Researcher: Which surface of the flagellar protein FlbD does this nanobody cover?

The target sequence is MIAVTRRNGTCFALNPDLIERVEATPDTVITLVGGTRYVVTESVEQVVAEVRDFRAAVISAADFVQHSPSQRAGLHAVRDSDI

The starting binder is DVQLVESGGGLVQAGGSLRVSCAASGRTAIIAFTGWFRQAPGKEREFVAAIDLVNDRTYYADSVKGRFTISRDSAKNTVYLQMNSLKPEDTAVYYCAAISRFAVIVEIGSTDWTYWGQGTQVTVSS

A model of the two together, with the target as the first chain:
Amino acid sequence: MIAVTRRNGTCFALNPDLIERVEATPDTVITLVGGTRYVVTESVEQVVAEVRDFRAAVISAADFVQHSPSQRAGLHAVRDSDI
Amino acid sequence: DVQLVESGGGLVQAGGSLRVSCAASGRTAIIAFTGWFRQAPGKEREFVAAIDLVNDRTYYADSVKGRFTISRDSAKNTVYLQMNSLKPEDTAVYYCAAISRFAVIVEIGSTDWTYWGQGTQVTVSS
Repeated sequence: MIAVTRRNGTCFALNPDLIERVEATPDTVITLVGGTRYVVTESVEQVVAEVRDFRAAVISAADFVQHSPSQRAGLHAVRDSDI
Repeated sequence: DVQLVESGGGLVQAGGSLRVSCAASGRTAIIAFTGWFRQAPGKEREFVAAIDLVNDRTYYADSVKGRFTISRDSAKNTVYLQMNSLKPEDTAVYYCAAISRFAVIVEIGSTDWTYWGQGTQVTVSS
């Protein structure tokens, strides 16, 4: 989730995976894949940065779990019947 | 499946302090925000405080700013609400709540949160 602010100061947690587009006209408008639109006080650049930082945090968390001492890279067998 | 369990409620004198805790269990990795709401008898449930579990950003209702502090212990999957300078008006059932990372959009101050605890009673005597 990323945090965005409406013009009235109300703060929202928004799922960035559902963002279709972000545009300035002249206010920043976030359009979701369902067609719903939200006018926010953040700039387009700020929204892009929040989405990037969120996705970077997700990747870092996944990489840490994979490289933890209890989860060494190991051998595994893939059976033809399981594919 | 996320379960939230509040603890630490009780009776305290006005001007006193109390810390309530919210322990999360189950699929806790899907929690994006954890927060506190409260409901006094005959009133609507109201937002108290929230914490973003990605960046530790905090949010407070105006009525509690400067008196209450939300924090977390990620090792214990626990969120705390430290309540200082308590007033009789703070008497309520305090609910822990969480926003799922799979939610579409949630107004942080609204009651449209994904998961809710059972509540813990906080009573401030005059």

Modeller: Mainly a strand, which the binder's CDR3 runs alongside, making backbone hydrogen bonds to target C11, A13 and N15. CDR1 touches target M1 and A13, and CDR2 reaches target C11 and helical F54. Numbering is sequential along each chain, not by an antibody scheme. All structures and binding outcomes here are computed predictions, not measurements.

Researcher: How does A to E at binder position 103 change engagement with the target?

Modeller: Predicted engagement strengthens, and this candidate becomes the parent sequence. Both residues hydrogen-bond to target N15 through the CDR3 backbone, so the contacts don't explain the gain.

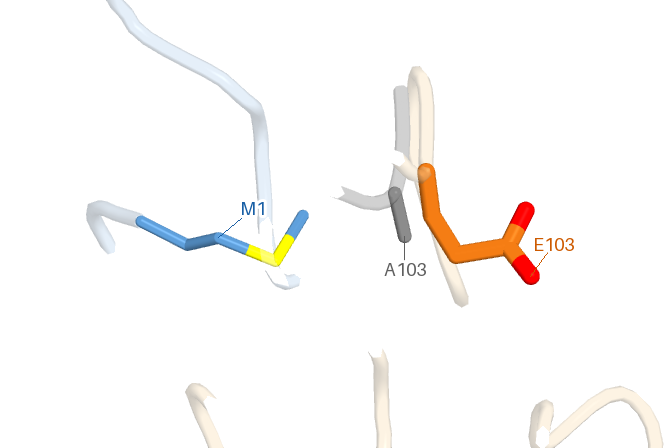
A to E at position 103 near target M1, with the old side chain gray, the new one orange and the target blue. The close-ups each come from a single predicted structure, whose polar contacts are dashed; the text counts only contacts that most of the models share.

Researcher: Is V to K at position 104 a gain or a loss?

Modeller: A large predicted gain, and the edit is kept. This CDR3 residue still bonds to target N15 and rests against L18, but the pose shifts. Binder F33 gains target M1 and A3, and binder V54 gains target D53, while binder I105 and E107 leave target F12, and E107 also leaves target T10. A polar side chain may favor this new seating.

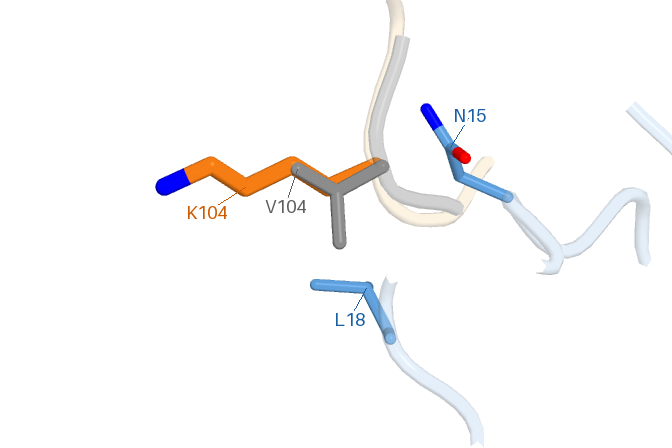
V to K at position 104 by target N15 and L18, with the old binder laid onto the new pose.

Researcher: Is R to I at position 101 good or bad news?

Modeller: Good news: predicted binding rises, and isoleucine joins the parent sequence. Arginine's salt bridge to target D82 and contact with V58 disappear, while the backbone bond to target N15 and packing against F54 remain. A compact hydrophobic residue in CDR3 probably suits that aromatic neighbor better.

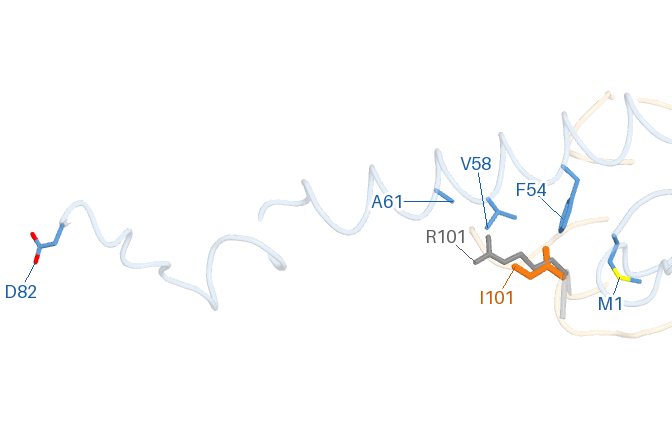
R to I at position 101, with target F54, V58 and D82.

Researcher: How would you classify the effect of I to F at position 99?

Modeller: Predicted binding decreases, so I99 stays. The ring keeps this CDR3 position's contact with target M1 and adds A13, but binder F33 loses target M1 and A3, and binder V54 loses target D53. The extra bulk may displace its neighbors.

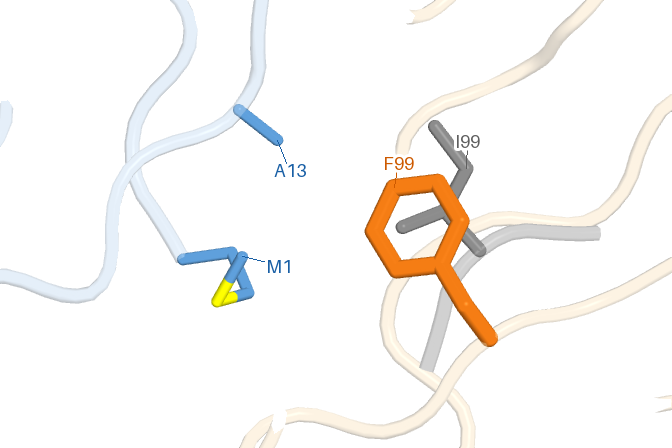
I to F at position 99, with target M1 and A13.

Researcher: How does I to M at position 105 alter recognition?

Modeller: Modelled recognition worsens sharply, and the edit is dropped. Isoleucine in CDR3 nestles against target L14, L18 and Y38; methionine keeps Y38 but trades the leucines for F12. Binder E107 picks up target T10 but loses its salt bridge to target R6, and binder R57 loses its bridge to target E42. The branched shape seems to matter beyond hydrophobicity alone.

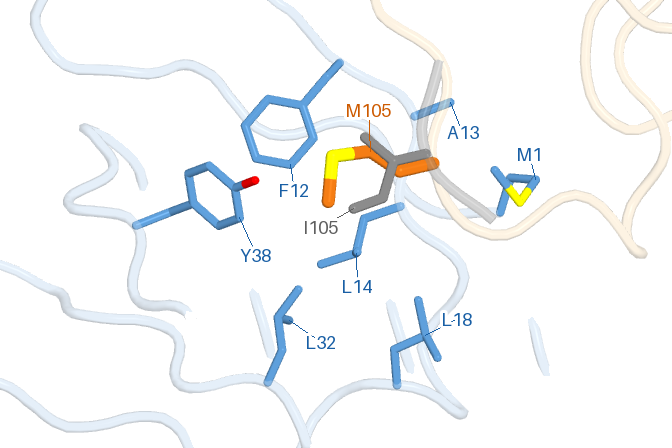
I to M at position 105 among target F12, L14, L18 and Y38.

Researcher: Does E to V at position 103 leave affinity intact?

Modeller: No, predicted affinity drops steeply, so E103 stays. Both residues touch target M1 and bond to N15 through the backbone, leaving the loss unexplained. Since glutamate also beats alanine, its charge or polarity may help.

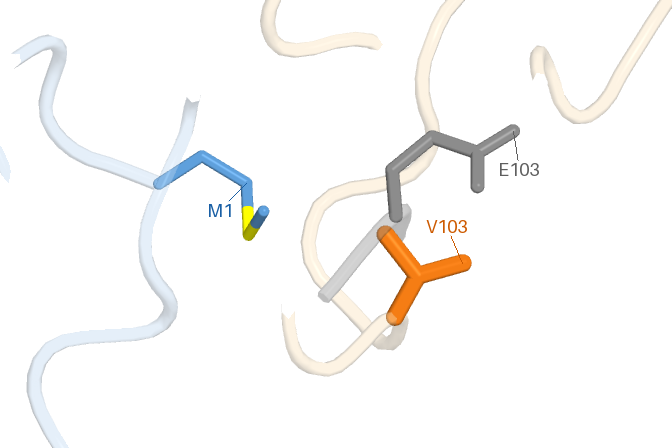
E to V at position 103 beside target M1.

Researcher: What does Y to K at position 59 do to engagement?

Modeller: Predicted engagement is about the same, and the parent sequence stands. In CDR2, lysine keeps tyrosine's contact with target C11 and adds a hydrogen bond to the target G9 backbone. Binder R57 loses its bridge to target E42, so the changes may offset each other.

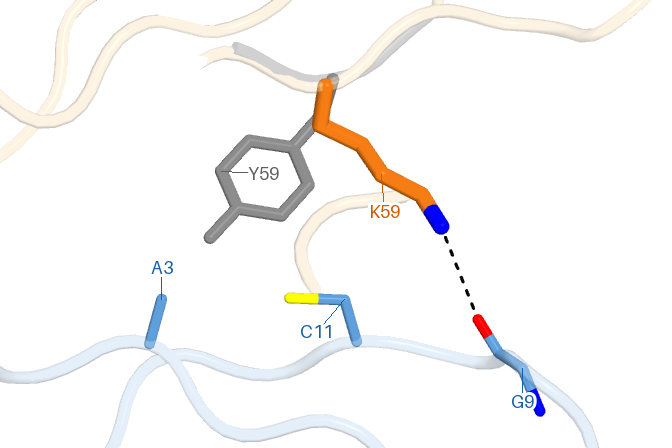
Y to K at position 59, with target A3, G9 and C11.

Researcher: Would V to L at position 54 be a gain or a loss?

Modeller: A predicted loss, so valine stays. From CDR2 it fits against D53, F54 and A57 on the target helix, whereas leucine misses A57. The longer side chain apparently fits less snugly.

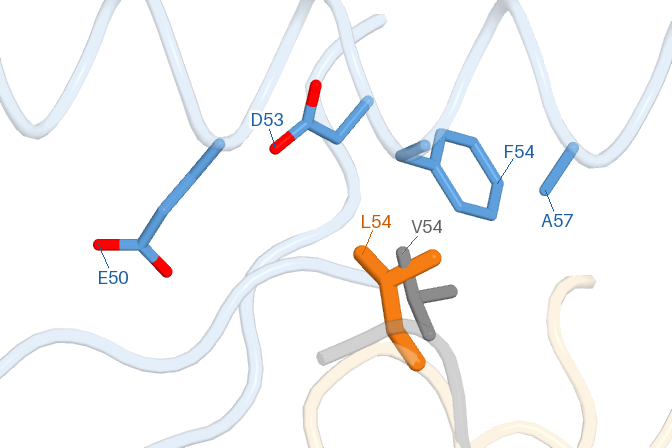
V to L at position 54 against target D53, F54 and A57.

Researcher: Is V to Q at position 106 good or bad news?

Modeller: Very bad news: predicted binding suffers greatly, and valine is retained. Its backbone pairs with target A13 in the middle of the CDR3 strand. With glutamine, no reliable pose emerges, so its contacts are unknown. Valine's preference for extended strands may support the pairing.

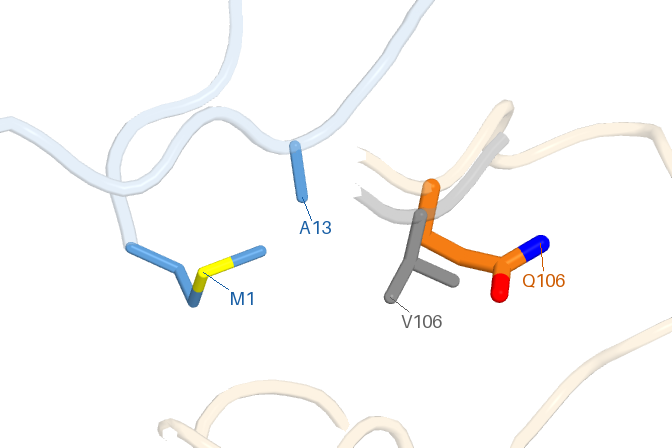
V to Q at position 106, with target M1 and A13.

Researcher: Is binding increased, decreased or unchanged by E to F at position 107?

Modeller: Decreased in the prediction, so E107 remains in CDR3. Phenylalanine lies against target R6 and F12 but cannot form glutamate's salt bridge with R6. The new packing seems not to repay the lost charge pairing.

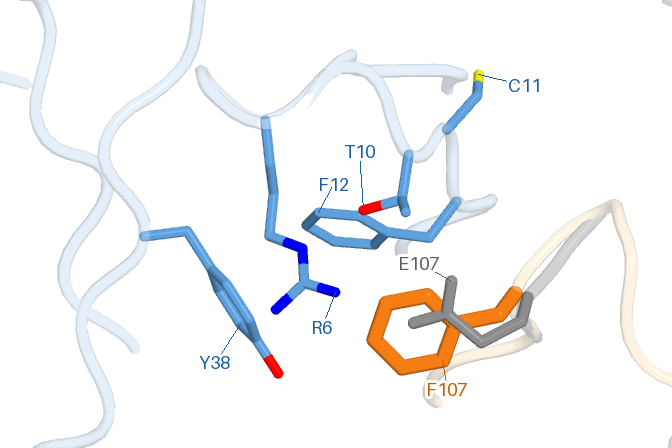
E to F at position 107, with target R6 and F12.

Researcher: Does S to D at position 100 alter how the binder recognizes the target?

Modeller: Modelled recognition is essentially unchanged, and serine stays. Either residue at this CDR3 position only grazes target M1, so the added charge has no evident partner.

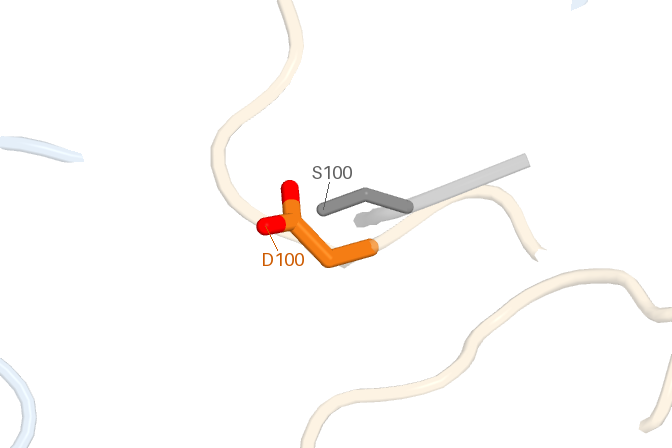
S to D at position 100, with no target residue near enough to draw.

Researcher: Is affinity intact after S to R at position 100?

Modeller: No, predicted affinity falls a long way, and the edit is discarded. Arginine also just brushes target M1, but neighboring binder I101 loses its backbone bond to target N15. As aspartate is tolerated, arginine's length or positive charge may disturb the loop.

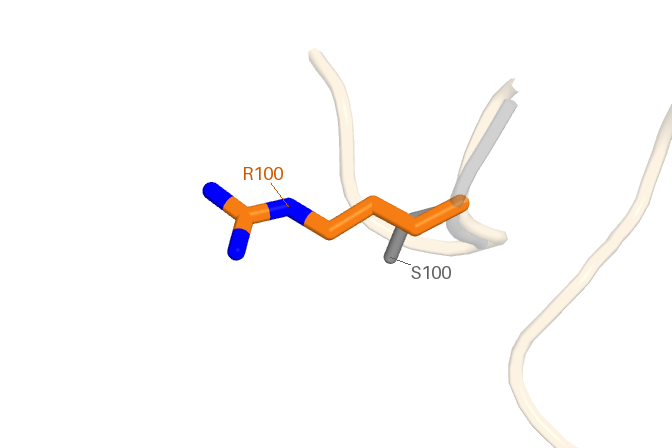
S to R at position 100, with no target residue near enough to draw.

Researcher: How does I to L at position 101 change engagement?

Modeller: Predicted engagement weakens, so I101 stays. Leucine preserves the bond to target N15 and the contact with F54, though binder R57 loses target E42. That bridge also breaks with K59 at no clear cost, so it is an uncertain explanation. Isoleucine's branching near the backbone may shape the loop better.

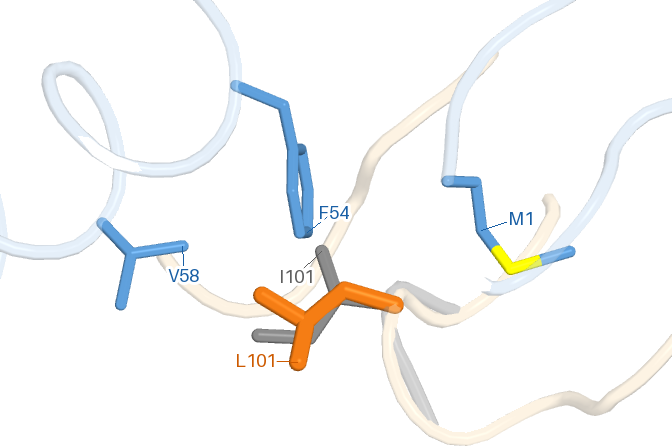
I to L at position 101, with target M1, F54 and V58.

Researcher: Does the binder gain or lose from V to E at position 54?

Modeller: It loses heavily in predicted binding, and valine stays. Glutamate touches target F54 and A57 but gives up D53, and the bridge from binder R57 to target E42 goes. A negative charge is probably unwelcome on a hydrophobic patch bordered by acidic D53.

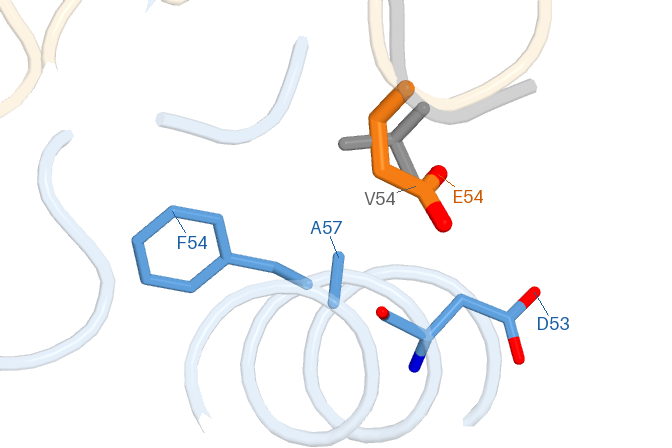
V to E at position 54 against target D53, F54 and A57.

Researcher: Is Y to R at position 59 good or bad news?

Modeller: Neutral news for predicted binding, so tyrosine remains. Arginine keeps the contact with target C11, while binder D52 ends up near the similarly charged target E50. Tyrosine, lysine and arginine all reach C11, which may be all this position needs.

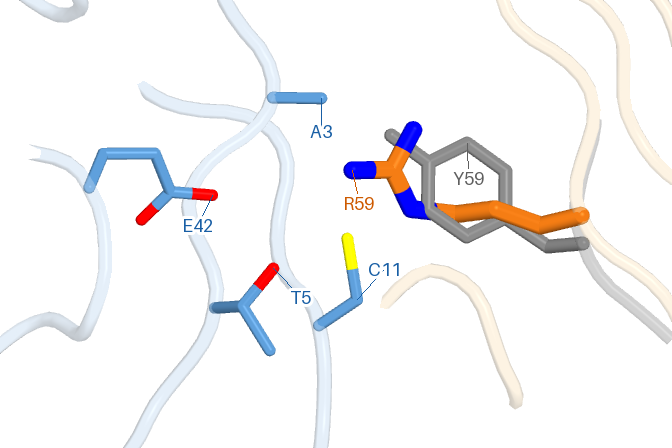
Y to R at position 59, with target A3, T5, C11 and E42.

Researcher: How would you classify A to P at position 29?

Modeller: Predicted binding is about unchanged, and alanine stays. Both residues scarcely reach target A61, and this edge of CDR1 appears to tolerate proline's rigidity.

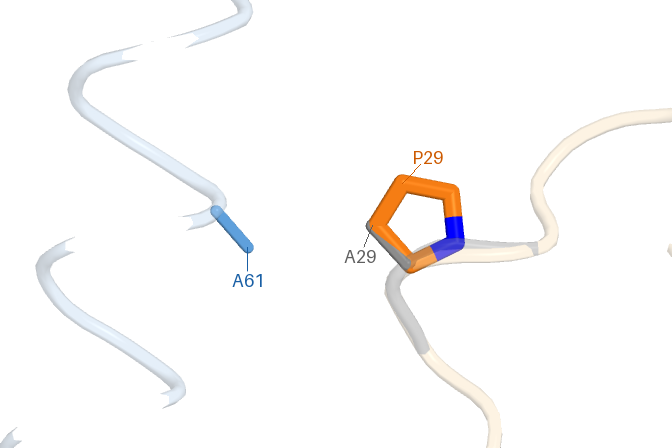
A to P at position 29 near target A61.

Researcher: How does K to D at position 104 affect recognition?

Modeller: Computed recognition is much the same, so lysine stays. Aspartate keeps the backbone bond to target N15 and the contact with L18. Since reversing the charge matters little, lysine's advantage over valine probably reflects polarity or the removal of valine's branching.

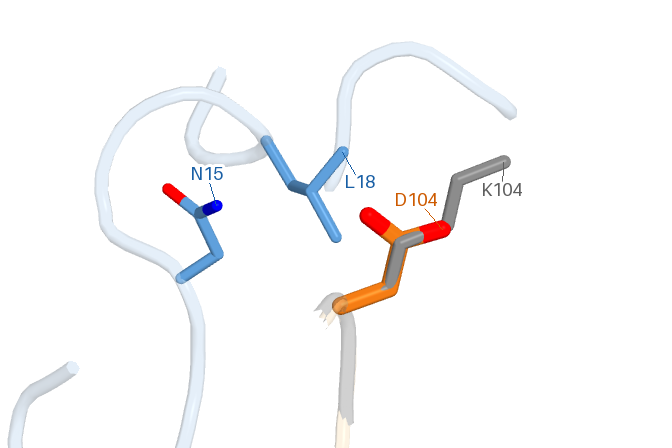
K to D at position 104 by target N15 and L18.

Researcher: Which candidate is best overall?

Modeller: The one combining A to E at position 103, V to K at position 104 and R to I at position 101. It is predicted to bind far better than the start, with a confidently modelled interface.

Its sequence is DVQLVESGGGLVQAGGSLRVSCAASGRTAIIAFTGWFRQAPGKEREFVAAIDLVNDRTYYADSVKGRFTISRDSAKNTVYLQMNSLKPEDTAVYYCAAISIFEKIVEIGSTDWTYWGQGTQVTVSS

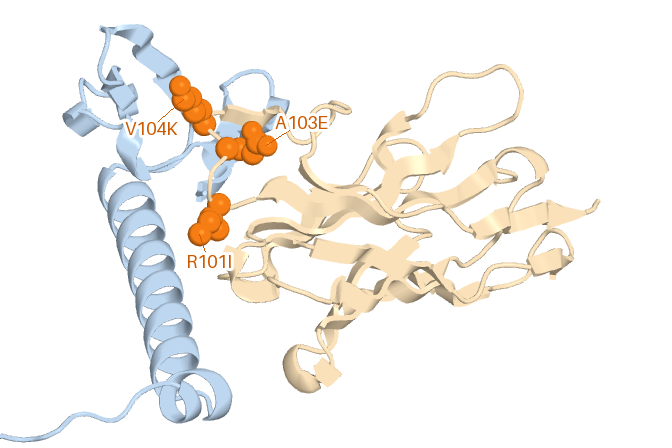
The final complex, with the target pale blue, the binder pale orange and the edited side chains I101, E103 and K104 as orange spheres.

Researcher: What does this target want from a binder?

Modeller: The predictions favor a CDR3 whose backbone bonds to target C11, A13 and N15, with branched hydrophobic residues at binder positions 101, 105 and 106. They favor glutamate at 103, either lysine or aspartate at 104, and glutamate at 107 to pair with target R6. Binder I99 suits target M1, and the small, nonpolar binder V54 suits the target helix.

Binder positions 29 and 59 tolerate the edits tried. The predictions argue against extra length or negative charge at 54, phenylalanine at 99 or 107, arginine at 100 or 101, valine at 103 or 104, and glutamine at 106. Even leucine at 101 and methionine at 105 fare worse, so side-chain shape appears to matter alongside hydrophobicity.